# A nanobody against a bacterial DUF86 protein

A tryptophan sits on one of the target's helices, its broad ring set among prolines, aliphatic side chains and charged residues. The target is a bacterial DUF86 domain-containing protein, possibly a single domain of it, and the binder is a nanobody. All structures and binding effects here are computed, and none has been tested experimentally.

Target sequence: MRRDEAYLLDILLSARRALKHVEGLSWETFETDELMQDAVMRPLEIMGEAAGHISEDFREAHPNIPWHKIIGIRNQLIHEYFRINRKTVWDTIKNDLPNLIWMIEPLVPGE

Starting nanobody: QVQLVESGGGLVQPGRSLRLSCAASGYIKSRSGYAWYRQAPGKQRELVASILSDGWIYYADSVKGRFTISRDNGKNTVYLQMNSLKPEDTAVYYCNVNDSDYWGQGTQVTVSS

The predicted pose of the binder on its target:
């Protein structure tokens, strides 16, 4: 469906944006850089919101994609921003997003 | 069914270079992405580098600046140029295509004096 494809693109592009924002940063630099911490929150919110809109049929057809984890990360990050575990945000971007991009990319229509 | 054949591994001293190759064949979408993973003994397999169909490239922090992923348009071949090798790079290296659920045998890279 065209609607699922638009949300998949949102997931892909927002994940790439979050990863690009932290490119070249160390954990130590990210930990104290409140501007960068805020900058990655919006892409992660878009990613989680888009994943929540993917149809159930599509999610069931692609069980290798960790849909609950993607949707759940938005809820952790947005609802607790004064209590945000900056390490969890960092680890998600550095450790989880590369594989997510890998899995989502072939599902987005080319060109 | 995709077939993946990795080559170019070996035993080398620290500081040396290796170039891995991966030939992908079988039923492959023309716009597939390629990746290199590695697995050291007793550790989980980790993504080392990937190159997507639109040219987006990712490197793990542990290899950034030392490894270069590339592909040969028209050959369904992906490469990993590994420079300044360290003992912690010792692993079996696997390539993968992002529409494949198979892993080949991999190629062993051992960095030791």
């Amino acid at each position: 469906m065209r609607r699922d494809e638009a949300y998949l693109l949102d997931i892909l592009l927002s994940a790439r944006r979050a990863l690009k924002h932290v490119e070249g940063l160390s954990w130590e630099t990210f930990e104290t850089d409140e501007l960068m911490q805020d900058a990655v929150m919006r892409p992660l919110e878009i990613m989680g919101e888009a994943a929540g809109h993917i149809s159930e049929d599509f999610r069931e057809a692609h069980p290798n994609i960790p849909w609950h984890k993607i949707i759940g990360i938005r809820n952790q990050l947005i609802h607790e921003y004064f209590r945000i575990n900056r390490k969890t945000v960092w680890d998600t971007i550095k450790n989880d997003l590369p594989n997510l991009i890998w899995m989502i990319e072939p599902l987005v229509p080319g060109e | 069914q995709v077939q993946l054949v990795e080559s170019g591994g070996g035993l080398v001293q620290p500081g040396r270079s290796l170039r891995l190759s991966c030939a992908a064949s079988g039923y492959i979408k023309s716009r597939s992405g390629y990746a290199w993973y590695r697995q050291a003994p007793g550790k989980q397999r980790e993504l080392v580098a990937s190159i997507l169909s639109d040219g987006w490239i990712y490197y793990a922090d542990s290899v950034k600046g030392r490894f270069t992923i590339s592909r040969d348009n028209g050959k369904n071949t992906v490469y990993l140029q590994m420079n300044s090798l360290k003992p912690e790079d010792t692993a079996v290296y696997y390539c993968n295509v992002n529409d494949s659920d198979y892993w080949g045998q991999g190629t062993q890279v051992t960095v030791s004096s």

Numbering runs sequentially along each chain and follows no antibody scheme. Residues are the binder's unless marked as the target's.

At the start, Ala35, Ser50, Leu52, Asn96 and Asn98 surround that tryptophan, target Trp102. Nearby, Asp54 and Asp61 form salt bridges with target Arg16 and Lys94, respectively. Each mutant is built from the current lead, the best design so far, and compared with it.

## Lys29Arg

With Lys29Arg, predicted binding holds about steady. Lys29 in CDR1 has no lasting target contact, and arginine keeps the charge while only grazing target Pro106. The starting design remains the lead.

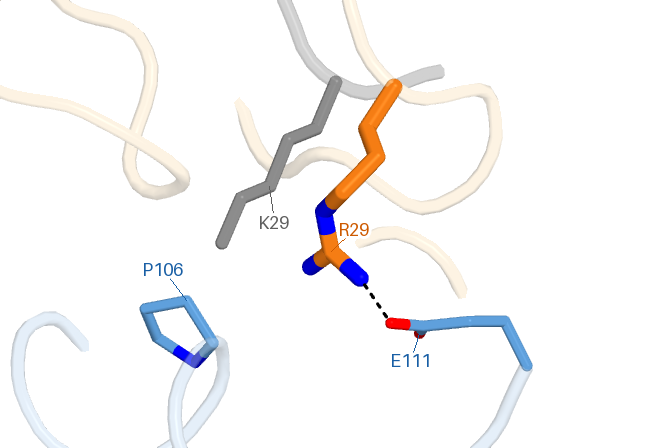
Lys29Arg near target Pro106 and Glu111, with the old side chain gray, the new one orange and target residues blue. Each close-up shows one of several predicted models, with close polar atoms joined by dashes; a bond that most other predictions lack is treated as absent in the text.

## Ala35Leu

Ala35Leu, compared with the current lead, is predicted to reduce affinity sharply. Ala35 in CDR1 rests its methyl group against target Trp102, and the mutant has no reliable bound structure. There is probably too little room for leucine beside the ring.

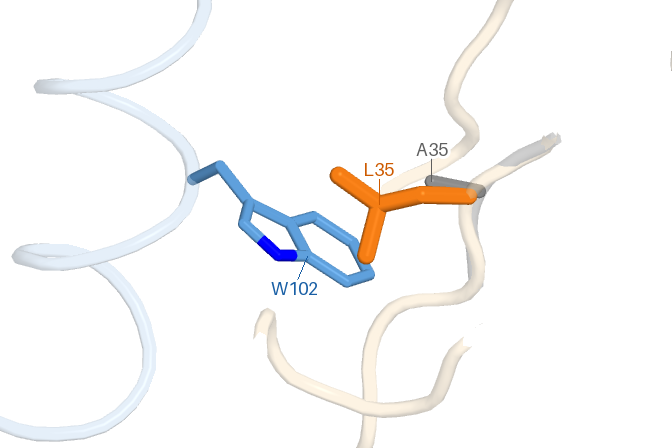
Ala35Leu, overlaid on the earlier pose, beside target Trp102.

## Asp54Val

Asp54Val greatly weakens modeled binding. Valine cannot replace the salt bridge from this CDR2 aspartate to target Arg16. Losing that pairing may contribute, though the mutant yields no trustworthy complex to inspect.

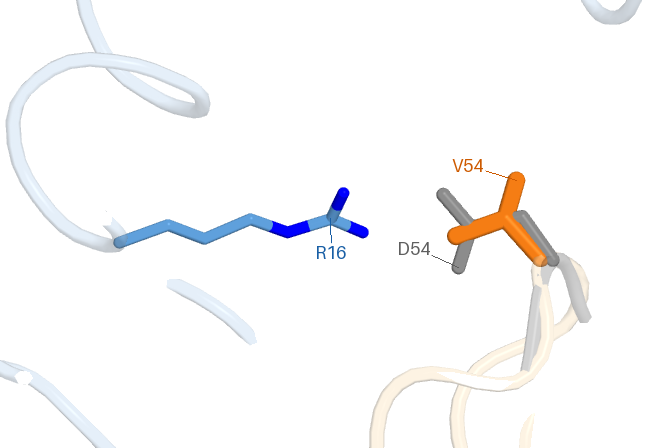
Asp54Val, overlaid on the earlier pose, with target Arg16.

## Asn98Tyr

The predicted verdict on Asn98Tyr is much worse binding. Asn98 in CDR3 lies against target Trp102 and Pro106, hydrogen-bonding to the former's backbone and to target Glu105. A bulky ring may fit poorly in place of the compact amide, but the mutant's placement is too uncertain to tell.

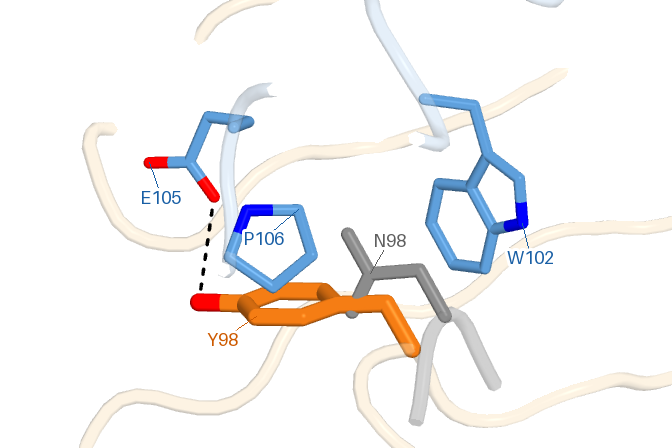
Asn98Tyr with target Trp102, Glu105 and Pro106.

## Leu52His and Ser100Asn

The computed effect of Leu52His with Ser100Asn is favorable for binding. In CDR2, histidine keeps leucine's contacts with target Trp102 and Glu105 and also reaches target Ile101. Asn96 gains a hydrogen bond to target Trp102, although Asp54 now lies near the like-charged target Glu105.

Position 100 in CDR3 makes no lasting contact either way. Histidine's flat, polar ring plausibly suits this partly greasy, partly charged patch, but neither substitution is tested alone. Both enter the lead.

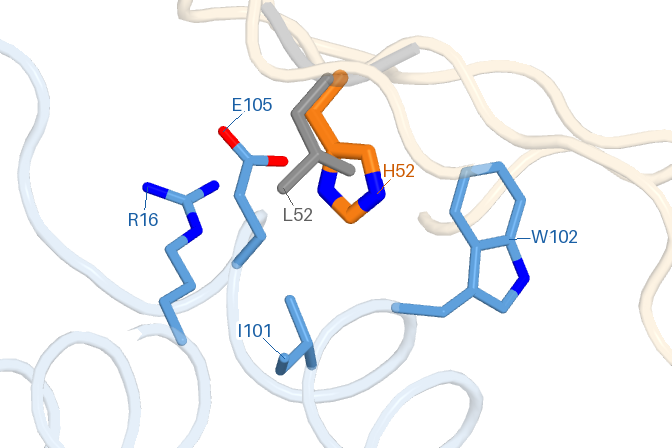
Leu52His among target Arg16, Ile101, Trp102 and Glu105.

## Tyr34Val and Asn98Phe

Applied to the current lead, Tyr34Val with Asn98Phe disfavors predicted binding. Position 34 in CDR1 only brushes target Trp102, before and after. Phe98 contacts target Trp102, Met103 and Pro106 but cannot make asparagine's hydrogen bonds. Tyr37 and Asn96 also lose theirs, to target Asn99 and Trp102, so the new packing may come at the neighbors' expense.

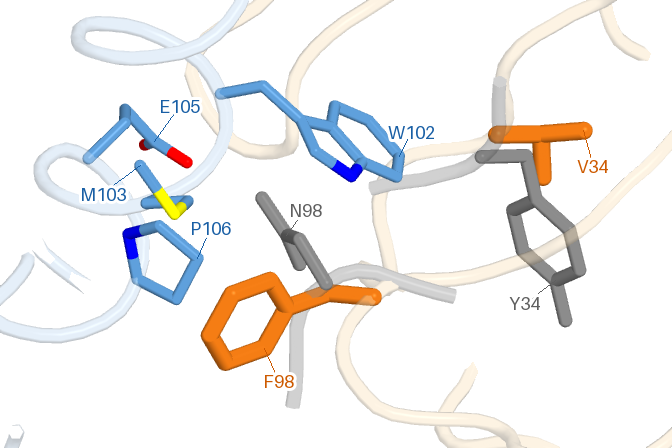
Asn98Phe and Tyr34Val with target Trp102, Met103, Glu105 and Pro106.

## His52Trp and Asn98Gln

With His52Trp and Asn98Gln, modeled binding weakens severely, and no dependable pose emerges. Both substitutions enlarge residues touching target Trp102 and Glu105, so either could crowd the site.

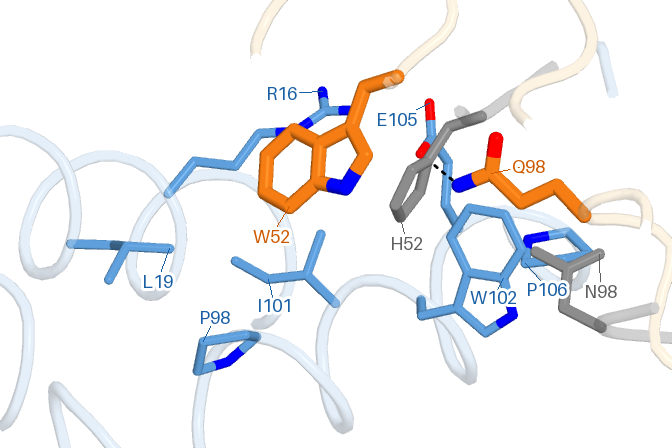
His52Trp and Asn98Gln around target Ile101, Trp102, Glu105 and Pro106.

## Ala35Val and His52Arg

Ala35Val with His52Arg, compared with the lead, is predicted to reduce affinity greatly. Valine adds branching against target Trp102, while arginine replaces a compact ring with a long, charged chain. The complex is unresolved and the blame cannot be divided, though the result echoes Ala35Leu.

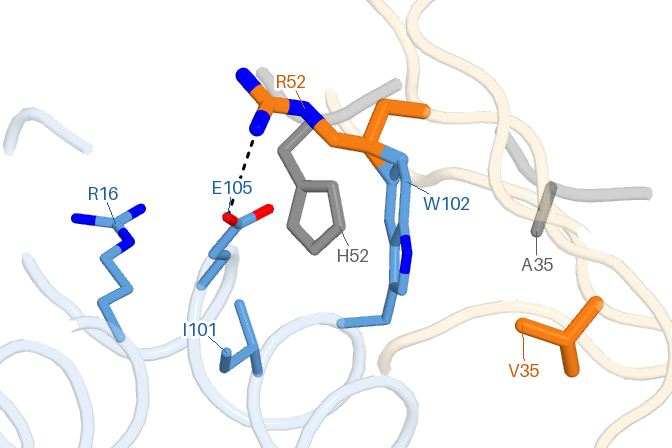
His52Arg and Ala35Val with target Arg16, Ile101, Trp102 and Glu105.

## Tyr58Phe and Asn96Trp

Tyr58Phe with Asn96Trp drastically weakens predicted binding, leaving no credible pose. Position 58 in CDR2, which rests on target Pro98, loses only a hydroxyl. Position 96 in CDR3 trades an amide bonded to target Trp102 for a large double ring, making it the likelier, though unproven, culprit.

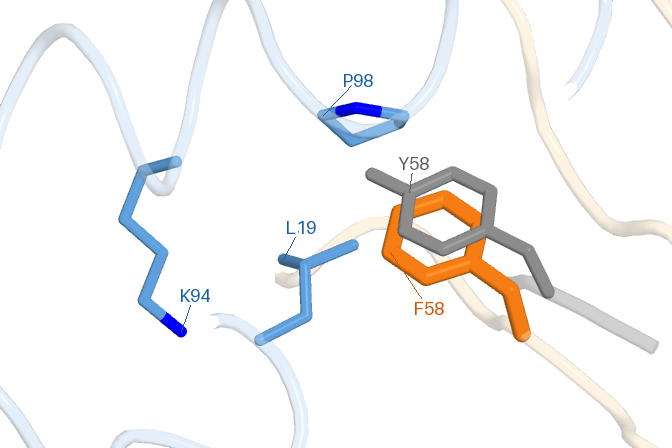
Tyr58Phe with target Leu19, Lys94 and Pro98.

## Gly33Ile and His52Tyr

For Gly33Ile with His52Tyr, the modeled verdict is far worse binding. Gly33 in CDR1 just skims target Trp102, and His52 lies against it. Added bulk at either position could obstruct the ring, but there is no reliable structure to confirm this.

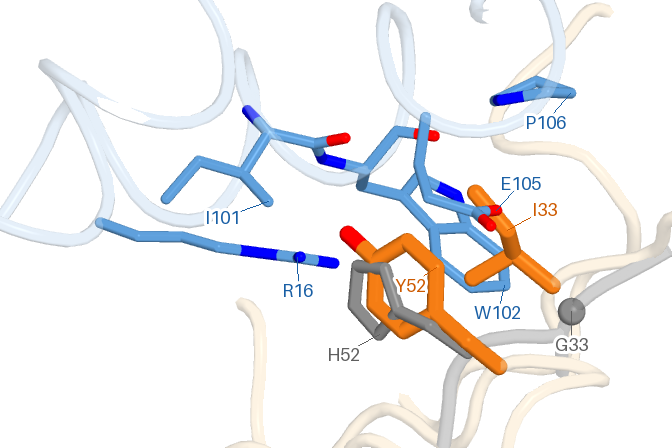
His52Tyr and Gly33Ile, overlaid on the earlier pose, around target Ile101, Trp102 and Glu105.

## Asp54Glu

The predicted effect of Asp54Glu is strongly unfavorable. Glutamate keeps the salt bridge to target Arg16 and remains near target Glu105. However, the hydrogen bond to target Glu105 passes from Ser53 to His52, His52 leaves target Ile101, and Lys64 loses a salt bridge to target Glu23.

One extra methylene apparently disturbs the surrounding fit. Taken with Asp54Val, this suggests that length matters as well as charge.

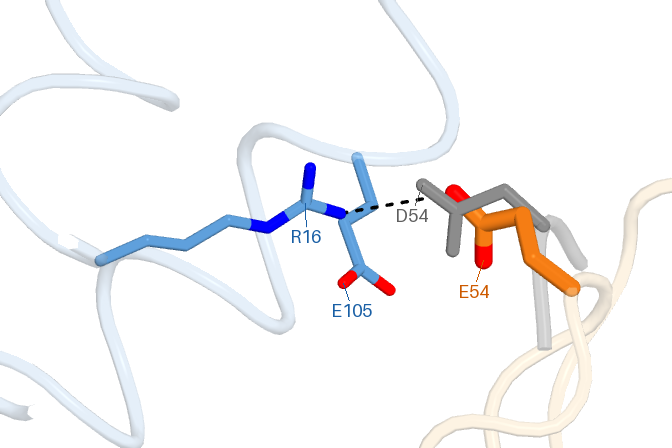
Asp54Glu with target Arg16 and Glu105.

## His52Met and Asp101Tyr

Applied to the lead, His52Met with Asp101Tyr disfavors computed binding. Methionine touches target Ile101, Trp102 and Glu105, just as histidine does, and binder position 101 in CDR3 has no lasting contact in either form. The contacts do not explain the decline.

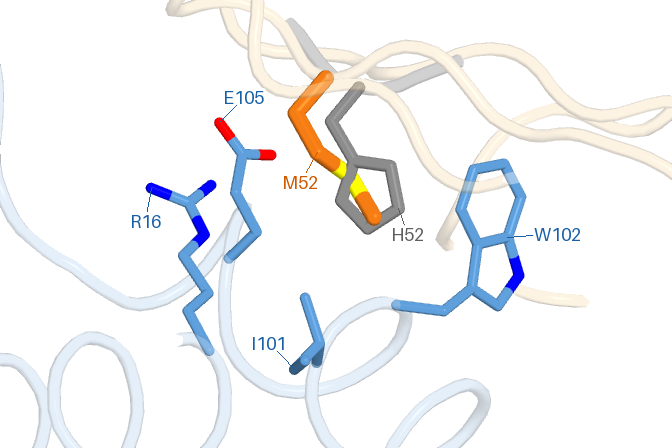
His52Met among target Arg16, Ile101, Trp102 and Glu105.

## Val97Arg and Asn98Trp

With Val97Arg and Asn98Trp, predicted binding weakens. Position 97 in CDR3 still only grazes target Trp102. Trp98 spreads across target Trp102, Met103, Pro106 and Leu107, replacing asparagine's hydrogen bonds with a bond to the target Met103 backbone. Meanwhile, Asn96 loses its packing against target Trp102 and Trp56 leaves target Leu19. A wider local footprint need not mean a better overall fit.

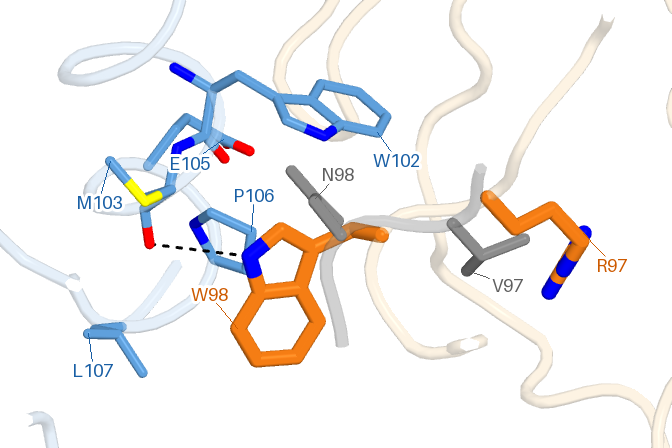
Asn98Trp and Val97Arg with target Trp102, Met103, Glu105, Pro106 and Leu107.

## Tyr58Phe and Asn96Val

Tyr58Phe with Asn96Val, compared with the current lead, is predicted to reduce affinity. Phe58 keeps target Pro98 and adds target Leu19. Val96 still touches target Trp102 but cannot hydrogen-bond through its side chain, and Asn98 loses its bond to that residue's backbone.

The earlier mutant with Tyr58Phe fares much worse, which points to tryptophan being less tolerated than valine at 96.

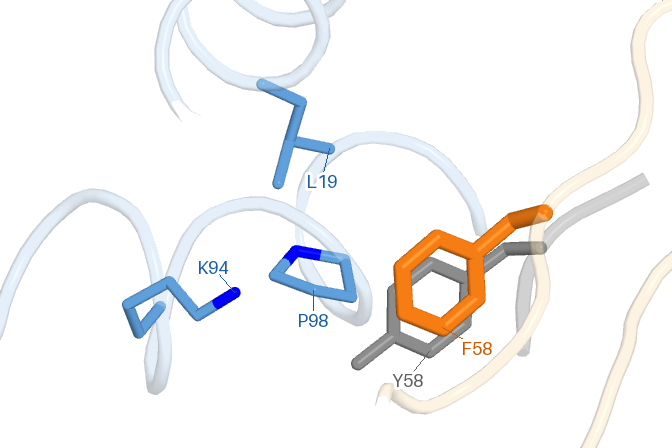
Tyr58Phe beside target Leu19, Lys94 and Pro98.

## Asp99Asn

Asp99Asn improves modeled binding. In CDR3, Asp99 has no lasting contact, whereas the binder's new Asn99 settles against target Trp102 and Met103. A neutral amide is probably easier to bury beside these nonpolar groups than a carboxylate.

Asn98 gives up its packing against target Trp102 and its hydrogen bonds to the target, so those are evidently dispensable here. The substitution joins the lead.

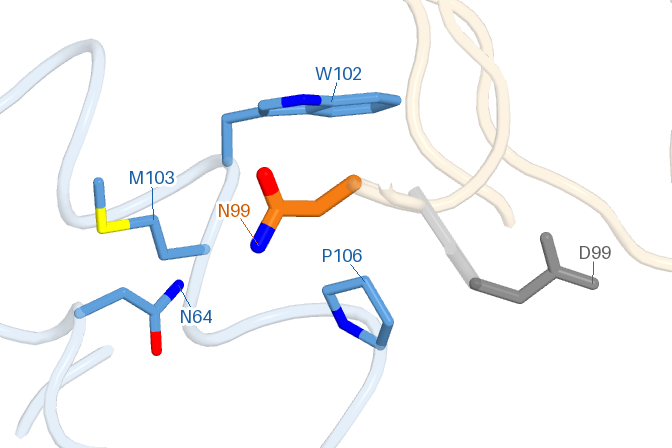
Asp99Asn, with the old binder overlaid on the new pose, near target Trp102, Met103 and Pro106.

## Tyr34Asp and Ser53Val

The computed verdict on Tyr34Asp with Ser53Val is worse binding. Position 34 stays at the fringe of target Trp102. In CDR2, valine forfeits Ser53's hydrogen bond to target Glu105 and makes no lasting contact. His52 and binder Asn99 pick up bonds to that glutamate, but His52 leaves target Ile101 and Trp56 leaves target Arg16. Either substitution could be responsible.

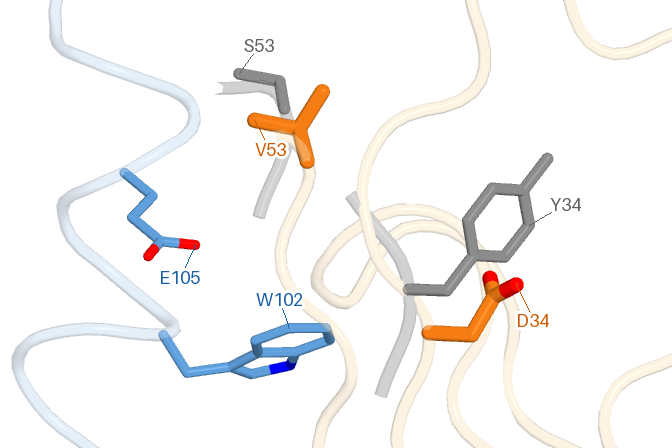
Ser53Val and Tyr34Asp with target Trp102 and Glu105.

## Arg31Lys and Ser53Arg

The modeled effect of Arg31Lys with Ser53Arg is favorable. In CDR1, Arg31 only brushes target Gly110 in the lead, while Lys31 forms a salt bridge with target Glu111. Arg53 goes well beyond serine's hydrogen bond: it forms a salt bridge with target Glu105, lies along that residue and target Pro106, and bonds to the backbone of target Glu105 and Val108.

Long, positive side chains plausibly suit this acidic end of the site. Their separate contributions are unknown, and both enter the lead.

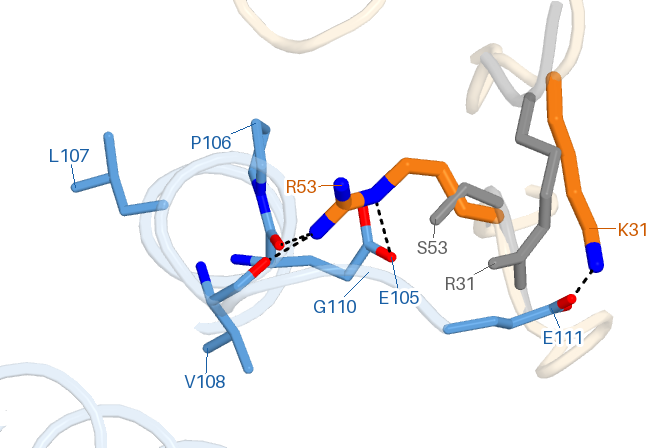
Ser53Arg and Arg31Lys with target Glu105, Pro106, Val108, Gly110 and Glu111.

## Tyr34Met

Applied to the current lead, Tyr34Met disfavors predicted binding. Like tyrosine, methionine hardly meets target Trp102. Asn98 regains contact with that ring, but Arg53 loses target Pro106 and a backbone hydrogen bond to target Glu105, and Leu47 leaves target Asn99. Every mutant replacing Tyr34 fares worse, so it may support the binder's shape. The lead is unchanged.

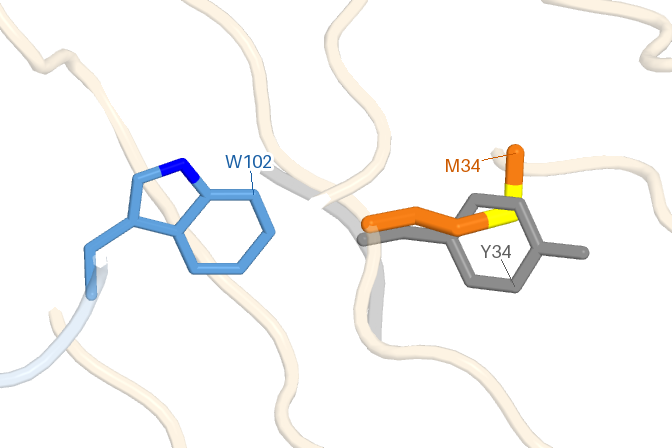
Tyr34Met beside target Trp102.

## The final design

The best design carries Arg31Lys, Leu52His, Ser53Arg, Asp99Asn and Ser100Asn. It is predicted to bind far better than the start, with a confidently modeled interface.

Final nanobody: QVQLVESGGGLVQPGRSLRLSCAASGYIKSKSGYAWYRQAPGKQRELVASIHRDGWIYYADSVKGRFTISRDNGKNTVYLQMNSLKPEDTAVYYCNVNNNDYWGQGTQVTVSS

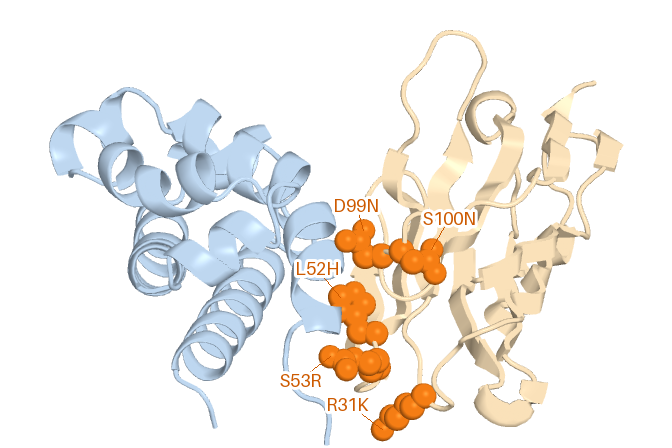
The final complex, with the target pale blue, the binder pale orange and side chains that differ from the start as orange spheres.

## What this target wants

The predictions favor a close fit of compact side chains around target Trp102: alanine at 35, histidine at 52, and asparagine at binder positions 96 and 99, with another asparagine at 98 against target Pro106. Toward the edges, they favor complementary charge, with Asp54 facing target Arg16, Arg53 facing target Glu105, and Lys31 facing target Glu111. The evidence for 31, 52, 53 and 96 comes only from paired substitutions.

Trp56 and Tyr58 supply aromatic packing over target Leu19, Ile101 and Pro98. From the framework, Tyr37 and Leu47 meet target Asn99, while Asp61 and Lys64 pair with target Lys94 and Glu23. Of these binder positions, only 58 is varied here.

The models argue against adding bulk at 35, 52, 96 or 98, lengthening or neutralizing Asp54, and replacing Tyr34, however little it touches the target.